# Reading a nanobody interface on the AbiEii toxin

The surface this nanobody covers is a patchwork of helices, loops and strands, mixing hydrophobic and charged side chains. It belongs to AbiEii, a nucleotidyl transferase toxin from a type IV toxin-antitoxin system of Actinomycetes. All structures and binding effects here are computed, not measured, and may be mistaken.

Target sequence: MDPLHEQAVKIGLAATQRFGFALAGGYAVQAHGFLTRRSEDVDLFTSTGGDFDAAVVAALEAYRQAGLTAETTMVNPGFARLLLTDADGHSVRVEMGVDWRAHPPVTLEIGPVLHPDDTVGNKVAALYSRAEVRDFVDVNAVLRSGRYSADDLTRLAANADPGFDTGMFSVALSALDRIPDQAIAYHGLSESEIDRLRGRFREWDESLSSRERPDGV

Starting nanobody: QVQLQESGGGLVQAGGSLRLSCAASGQTSSIANMGWFRQAPGKEREFVALIFLSLGVTYYADSVQGRFTISRDNAETTVYLQMNSLKPEDTAVYYCAARVGAGYGRASTKYYWGQGTQVTVSS

Backbone model:
């Protein structure tokens, strides 16, 4: 993990421990051993929103006390984006959020991390909602691990996102057809790995068409 | 918070065309997809069209496939619904919707809705 990103995770989790924050997003995927890809952001999530603003203040204070420049760049109810800058001018985004979780976090060496089921369910839900290249890369790593079936991932995403619809998920999966191999290769996949990635998502999409579609999207 | 403003509704004869616009404002950088829904008198609100903002992938209800086209302005968070070959059964209030998400499966993610614009197709 990048030293600044690791600092952002450790300080952020320590400062927000009493607010129930855990490492989420790409670094949680990495912490569970699915892939080693550098994440662009540090993601810290809690399941309780009552003290969220206080948690953001606590994180900002802790980062500043550690010698970082720390500023909010976005604030919404239950969401904040921070920009941290070190003395060398290197920066990282920290996203703090409130989100539902099915399980308590697990304690790893880095600190509290979102449970593996919640981590992978959230990644599939991210693919469902935005269908970006990195979402396909991350979810492919989960499928490749053999630790979750496509059916498991569909169920976990539906639990994580009350608006989940399998027909719309199939549309999100079709976005892969618009992603050139070069964009996937940028994330470190070889030509044969890209072919297998496309095969896995094609098979998953085919399995969705064998199910009844939920009403109400 | 996100606000949506629809425009472009009106009265048109069957076989005609209309173009709806939806401008998003506020904290629009968190919007993951946008779409259109419609509600005819005495009916439930139904899905019409969706666009994923990242890659521009589109999805349509079967009843409008091939007649309606959703698109976006890449410079602004504005989406359009081009409605061609309109039928009397397309008569409804059309609502713009934006789905906000952090891209991490946020359980509180919801649609933001516009006020709606009336489309009336005369036979």
């Amino acid at each position: 993990m990048d030293p600044l990103h690791e600092q952002a995770v450790k300080i952020g989790l320590a400062a927000t421990q009493r607010f129930g924050f855990a490492l989420a997003g790409g670094y949680a995927v990495q912490a569970h051993g699915f892939l080693t890809r550098r994440s662009e952001d540090v993601d810290l999530f809690t399941s309780t929103g009552g003290d969220f603003d206080a948690a953001v203040v606590a994180a900002l204070e802790a980062y500043r006390q550690a010698g970082l420049t720390a500023e909010t760049t976005m604030v919404n109810p239950g969401f904040a984006r921070l920009l941290l800058t070190d003395a060398d001018g290197h920066s990282v985004r920290v996203e703090m959020g409130v989100d539902w979780r099915a399980h308590p976090p697990v304690t790893l060496e880095i600190g509290p991390v979102l449970h593996p089921d919640d981590t992978v369910g959230n990644k599939v839900a991210a693919l469902y909602s935005r269908a970006e290249v990195r979402d396909f890369v991350d979810v492919n790593a989960v499928l490749r691990s053999g630790r979750y079936s496509a059916d498991d991932l569909t169920r976990l995403a539906a639990n994580a996102d009350p608006g989940f619809d399998t027909g719309m998920f199939s549309v999100a999966l079709s976005a892969l057809d618009r992603i050139p191999d070069q964009a996937i290769a940028y994330h470190g996949l070889s030509e044969s790995e890209i072919d297998r990635l496309r095969g896995r998502f094609r098979e998953w999409d085919e399995s969705l068409s064998s199910r009844e579609r939920p009403d109400g999207v | 918070q996100v606000q949506l403003q629809e425009s472009g509704g009106g009265l048109v004869q069957a076989g005609g065309s209309l173009r709806l616009s939806c401008a998003a404002s506020g904290q629009t950088s968190s919007i993951a997809n946008m779409g259109w829904f419609r509600q005819a008198p005495g009916k439930e609100r139904e899905f019409v069209a969706l666009i994923f903002l990242s890659l521009g992938v589109t999805y349509y209800a079967d009843s409008v496939q091939g007649r309606f086209t959703i698109s976006r302005d890449n410079a602004e968070t504005t989406v359009y619904l081009q409605m061609n070959s309109l039928k009397p059964e397309d008569t409804a209030v059309y609502y713009c919707a934006a789905r906000v998400g952090a891209g991490y499966g946020r359980a509180s993610t919801k649609y933001y809705w516009g006020q709606g614009t009336q489309v009336t197709v005369s036979s």

Numbering runs sequentially along each chain, without an antibody scheme. Every replacement is in the nanobody and is compared with the baseline, the best design up to that point.

## Trial 1: A32G

Does A32G compromise recognition of the target?

Prediction: No, recognition improves, and A32G enters the baseline.

In CDR1, alanine rests against target S129 and R130, whereas glycine only grazes them. Reduced contact does not explain the gain, though losing the methyl group may give the loop room to settle.

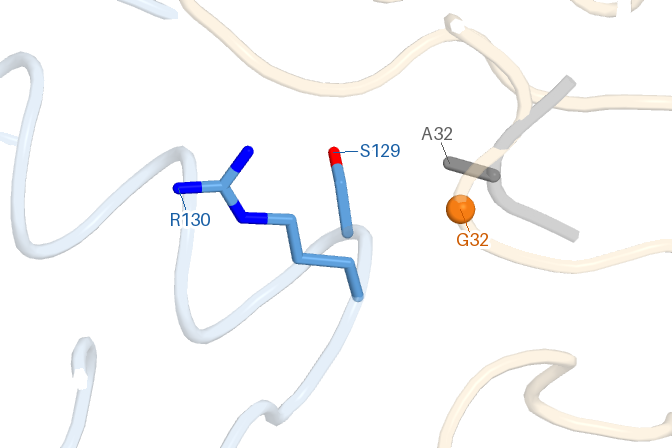
A32G beside target S129 and R130, with the old side chain gray, the new one orange and target residues blue. In every panel, a dashed line is a polar contact in that particular model; the text goes by what most predictions agree on, which may be fewer bonds.

## Trial 2: S29L, F52S and G101L

Should S29L, F52S and G101L go into an affinity-maturation round together?

Prediction: No; they seem to undermine binding severely. The baseline stays.

The variant has no reliable modelled pose. Binder S29 and G101 scarcely reached the target, but F52 in CDR2 lay against target S129, R130, A131, V171 and A172. Losing that ring is a plausible cause, although the replacements are not separated here.

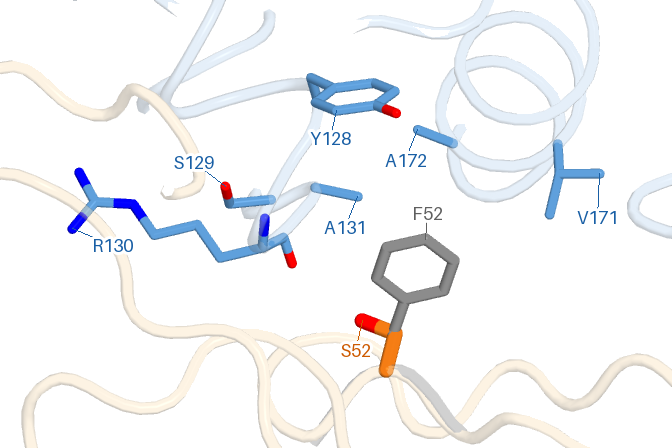
F52S laid onto the earlier pose, near target S129, R130, V171 and A172.

## Trial 3: G32A, Y104S and A107P

Is the variant with G32A, Y104S and A107P a stronger binder, a weaker binder or unchanged?

Prediction: A weaker binder, so it is set aside.

In CDR3, Y104 leaned on target F79 and hydrogen-bonded to target E95; the short serine makes only glancing contacts. The new proline meets target D99, and the restored alanine meets target R130. Both the lost tyrosine and the reversal of trial 1 could contribute.

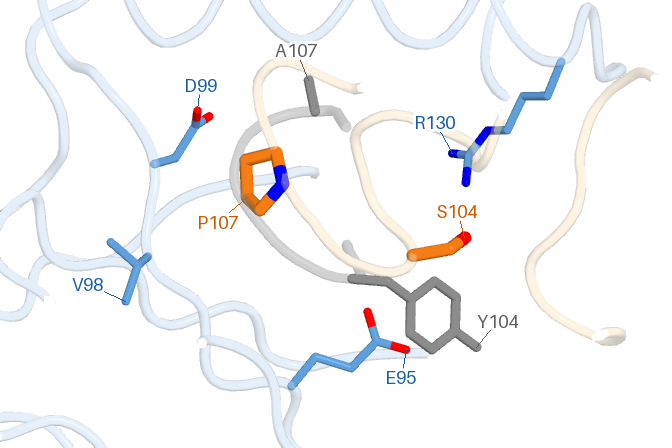
Y104S and A107P near target E95, V98, D99 and R130, with the old binder laid onto the new pose.

## Trial 4: S29F, R106K and K110R

True or false: compared with the baseline, S29F, R106K and K110R together change binding very little.

Prediction: False; binding improves, and all three are kept.

Where serine made almost no contact, F29 in CDR1 settles against target M74, N76 and F79. In CDR3, R110 gains a salt bridge to target D99 and contact with target D161, while K106 gives up arginine's contacts with target D99, W100 and P162. The added aromatic packing and charge pairing may outweigh that loss.

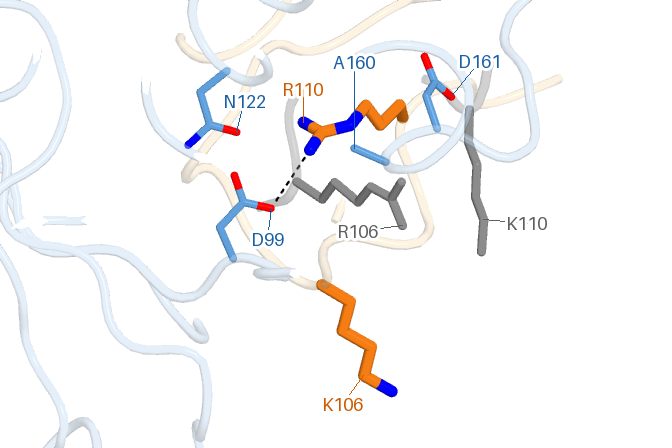
R106K and K110R near target D99, N122, A160 and D161, with the old binder laid onto the new pose.

## Trial 5: R99G

How does R99G affect the nanobody's recognition of the target?

Prediction: Recognition suffers badly, and arginine is retained.

Binder R99 in CDR3 lies against target Y128 and S129 and forms a salt bridge with target D161. Glycine offers neither a long side chain nor a charge, and no dependable pose emerges. This suggests that the arginine anchors the loop.

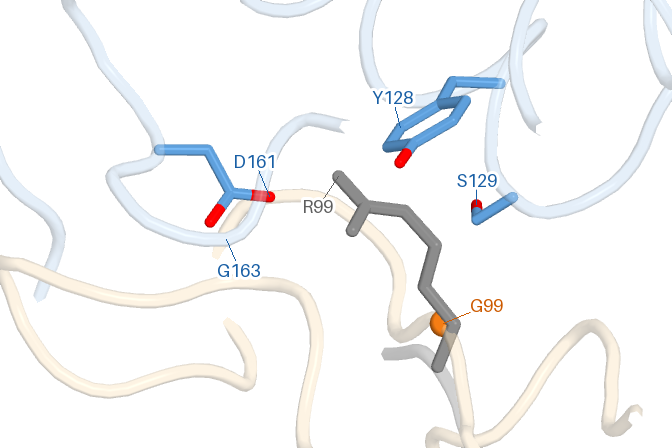
R99G with target Y128, S129, D161 and G163.

## Trial 6: G101L, G103R and S108E

Do G101L, G103R and S108E compromise recognition of the target?

Prediction: No, recognition improves. All three join the baseline.

The two CDR3 glycines formed backbone hydrogen bonds with the target. Now L101 fits against target A126, S129 and R130, while R103 lies on target W100 and hydrogen-bonds to the backbone of target A160. Binder E108 finds no lasting partner. Filling unused space probably helps, though no single replacement can be credited.

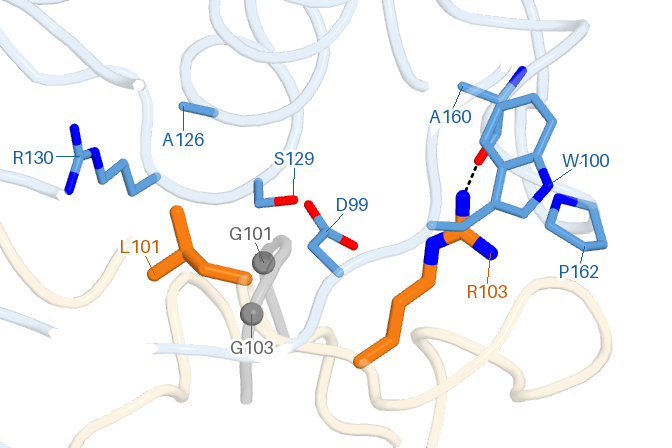
G103R and G101L near target W100, A126, S129, R130 and A160, with the old binder laid onto the new pose.

## Trial 7: N33S and A102R

Should N33S and A102R go into an affinity-maturation round?

Prediction: Yes; the pair seems to boost binding and is carried forward.

In CDR1, serine preserves asparagine's hydrogen bonds to the backbone of target S129. In CDR3, A102 had no stable contact, but arginine reaches target F45, F79 and D99 and hydrogen-bonds to the backbone of target V98. That reach is the visible difference, although the two effects are not isolated.

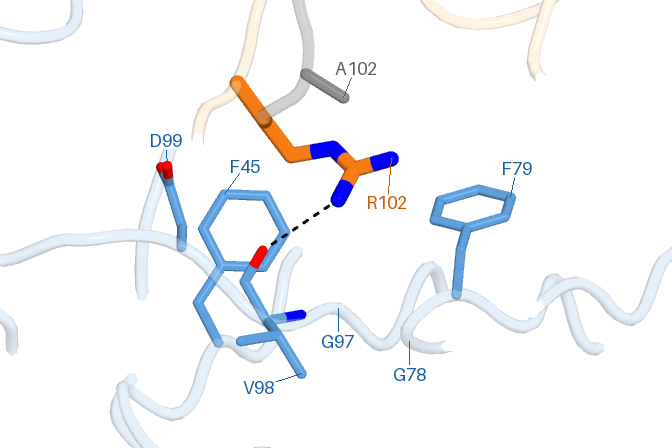
A102R among target F45, F79, V98 and D99.

## Trial 8: V57I

Which bin does V57I belong in: stronger binder, weaker binder or no change?

Prediction: Stronger binder. It becomes the baseline.

Valine in CDR2 touches target R178, and isoleucine extends the contact to A175 on the same helix. Nearby, binder Y59 gains a hydrogen bond to target S174. A slightly larger hydrophobic side chain appears to fit this helix better.

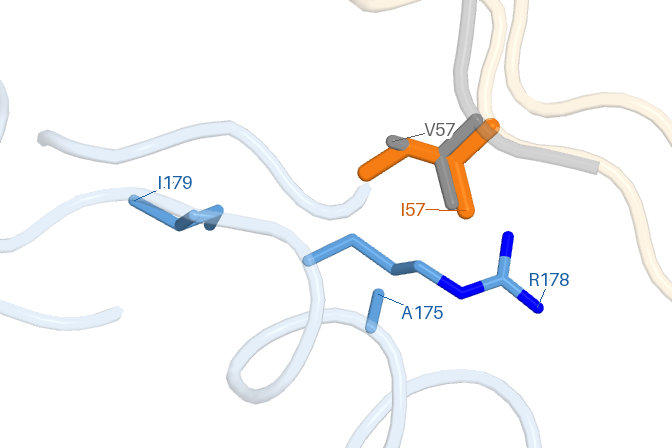
V57I beside target A175, R178 and I179.

## Trial 9: R99F

True or false: R99F changes the baseline's binding very little.

Prediction: False; binding deteriorates, so the baseline stands.

Phenylalanine still covers target Y128 and S129 and adds target M168, but loses the salt bridge to target D161 and the hydrogen bond to target S129. Since glycine fared far worse and the ring only plainly worse, bulk seems to do part of arginine's job, with polar interactions supplying the rest.

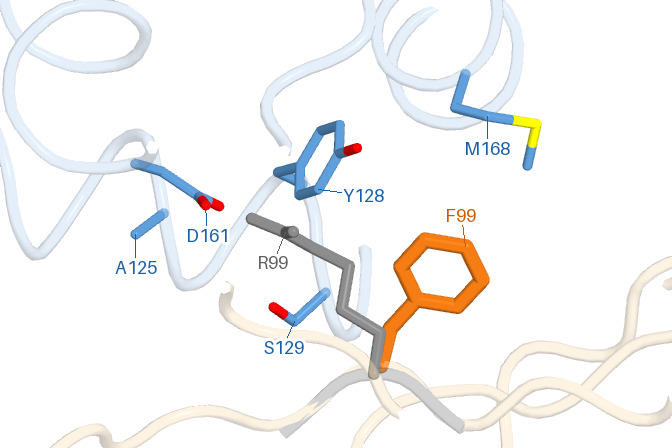
R99F with target Y128, S129, D161 and M168.

## Trial 10: I57E

What does I57E do to recognition of the target?

Prediction: Recognition suffers greatly, and isoleucine stays.

Glutamate might seem a natural partner for target R178, yet it hardly reaches that residue and leaves target A175 uncovered. Binder L55 also loses target I179, and binder Y59 loses its hydrogen bonds to target S174. This spot apparently favors hydrophobic packing despite the nearby charge.

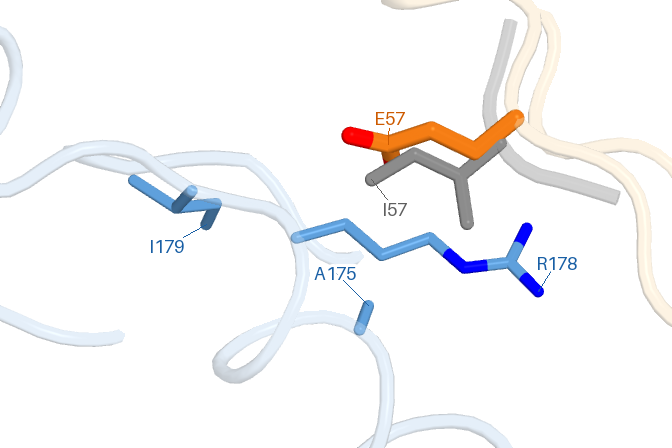
I57E beside target A175, R178 and I179.

## Trial 11: F52L

Does F52L compromise recognition of the target?

Prediction: Yes, recognition is severely compromised. Phenylalanine remains.

The ring fits against target S129, R130, A131 and A172, while leucine only skims the area. Being hydrophobic seems insufficient: the site probably needs a broad, flat side chain, which also fits the result for the serine-containing variant in trial 2.

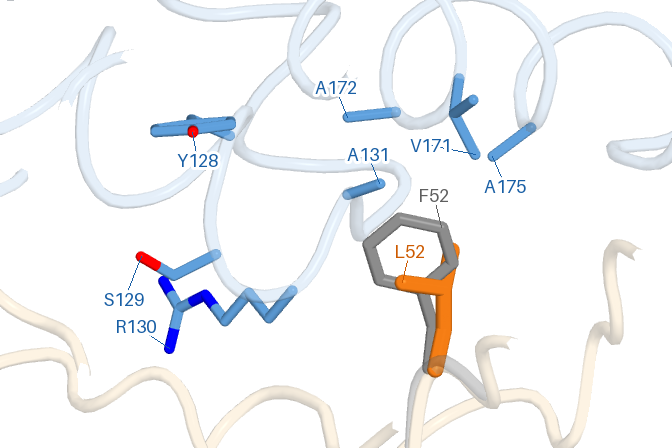
F52L near target S129, R130, A131, A172 and A175.

## Trial 12: Y111R

Should Y111R go into an affinity-maturation round?

Prediction: Optional; binding seems about the same, and the baseline keeps tyrosine.

At this CDR3 position, arginine loses tyrosine's contact with target G163 but still hydrogen-bonds to target Y128. That shared bond may be why such different side chains are both tolerated.

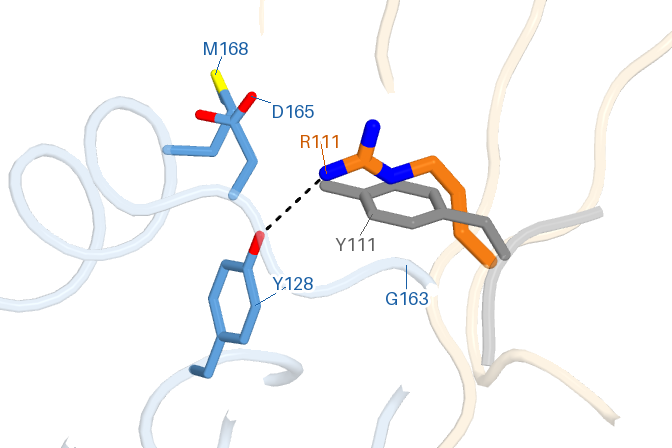
Y111R with target Y128, G163, D165 and M168.

## Trial 13: R99H, L101K and R110Y

Sort the combination R99H, L101K and R110Y: stronger binder, weaker binder or no change?

Prediction: A much weaker binder, which is not carried forward.

Histidine stays against target Y128 and S129, but offers target D161 a hydrogen bond in place of a salt bridge. Binder K101 still touches target R130, bringing like charges together, and binder Y110 meets target D161 and P162 without arginine's charge. Poorer charge matching could explain the combined loss.

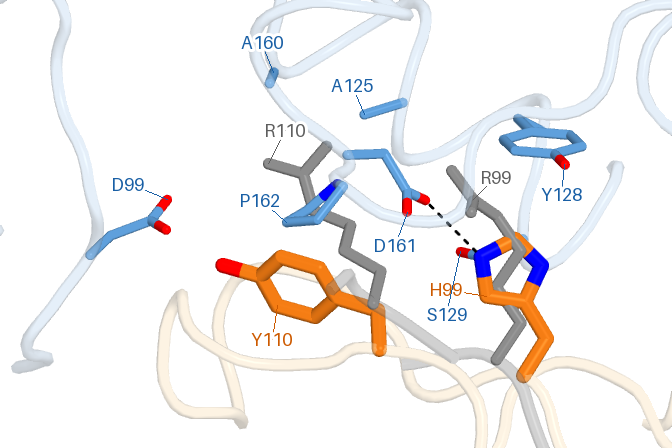
R99H and R110Y near target Y128, S129, D161 and P162.

## Trial 14: R99A, R103S and K106R

True or false: R99A, R103S and K106R together have little effect on binding.

Prediction: False; binding deteriorates sharply. The baseline is unchanged.

Alanine keeps only the contact with target S129. Serine gives up R103's hydrogen bonds and its packing against target W100, A160 and P162, and binder R106 sits more loosely on target W100 than lysine did. Given the earlier results at binder position 99, this trial cannot show how much the other replacements matter.

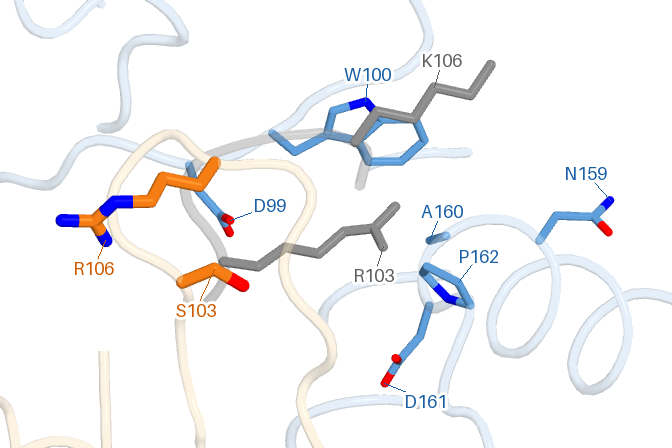
R103S and K106R near target D99, W100, A160 and P162.

## Trial 15: G32T, R103S and Y111F

How do G32T, R103S and Y111F affect recognition of the target?

Prediction: Recognition suffers heavily, and none is adopted.

Threonine adds contacts with target S129 and R130, but neighboring binder S33 loses its backbone-to-backbone bond with target S129. Binder S103 hydrogen-bonds to target D99 yet abandons target W100, A160 and P162. Lacking a hydroxyl, binder F111 cannot hydrogen-bond to target Y128. Any of these could contribute.

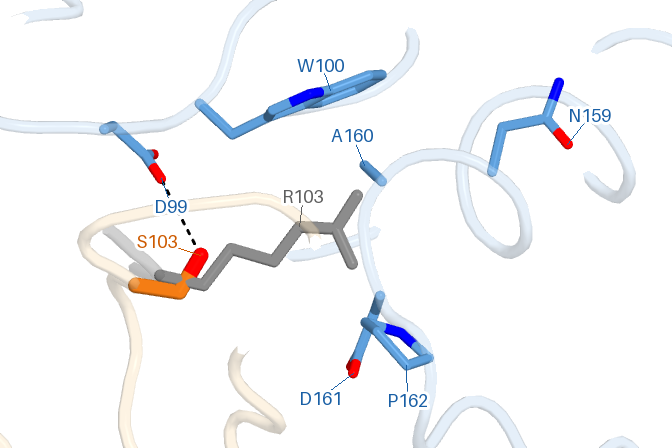
R103S with target D99, W100, A160 and P162.

## Trial 16: I57L

Does I57L compromise recognition of the target?

Prediction: No, recognition is essentially unaffected. The baseline retains isoleucine.

Leucine covers target A175 and R178 as isoleucine does, although binder Y59 trades its hydrogen bonds to target S174 for contact with target R178. Alongside valine and glutamate, this suggests that size and hydrophobicity matter more here than branching.

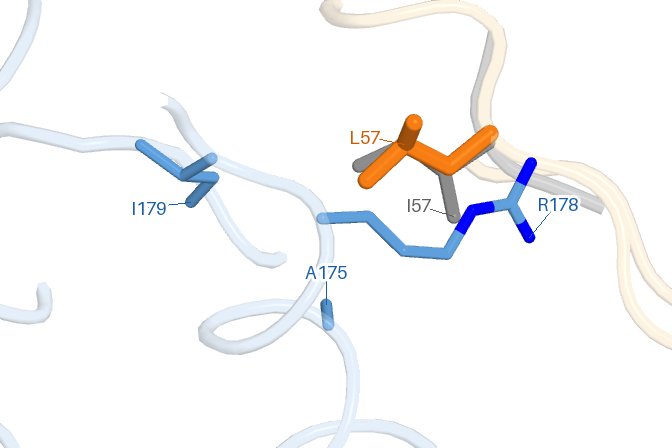
I57L beside target A175, R178 and I179.

## Trial 17: R102L

Should R102L go into an affinity-maturation round?

Prediction: Optional; binding appears little changed, so arginine stays.

Leucine contacts the same target residues, F45, F79 and D99. Packing against this partly aromatic patch therefore seems more important than positive charge.

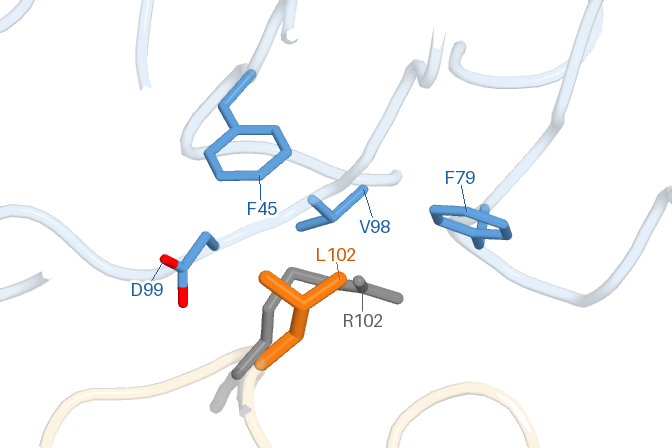
R102L among target F45, F79, V98 and D99.

## The resulting design

The best design is the baseline from trial 8, carrying S29F, A32G, N33S, V57I, G101L, A102R, G103R, R106K, S108E and K110R. It is predicted to bind far better than the starting nanobody, with a confidently modelled interface.

Final nanobody: QVQLQESGGGLVQAGGSLRLSCAASGQTFSIGSMGWFRQAPGKEREFVALIFLSLGITYYADSVQGRFTISRDNAETTVYLQMNSLKPEDTAVYYCAARVLRRYGKAETRYYWGQGTQVTVSS

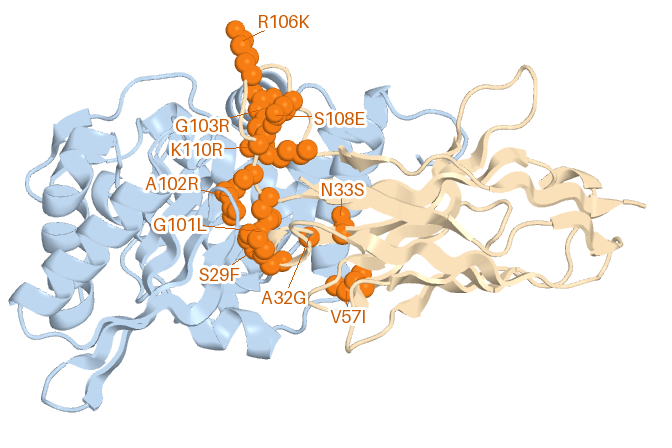
The final complex, with the target pale blue, the binder pale orange and side chains that differ from the start as orange spheres.

## What this target wants from a binder

The predictions most clearly favor three binder positions: arginine at 99, spanning target Y128, S129 and D161; phenylalanine at 52, covering target S129 to A131 and A172; and isoleucine or leucine at 57, against target A175 and R178.

They also favor glycine at binder position 32. Position 102 accepts arginine or leucine against target F45 and F79, and position 111 accepts tyrosine or arginine as a hydrogen-bond partner for target Y128. Binder F29, L101, R103 and R110 add useful-looking contacts, but their support comes only from grouped replacements.

The changes to avoid, by these predictions, are shrinking or neutralizing binder R99, removing the ring at binder position 52, and placing an acid at binder position 57 merely because a target arginine is nearby.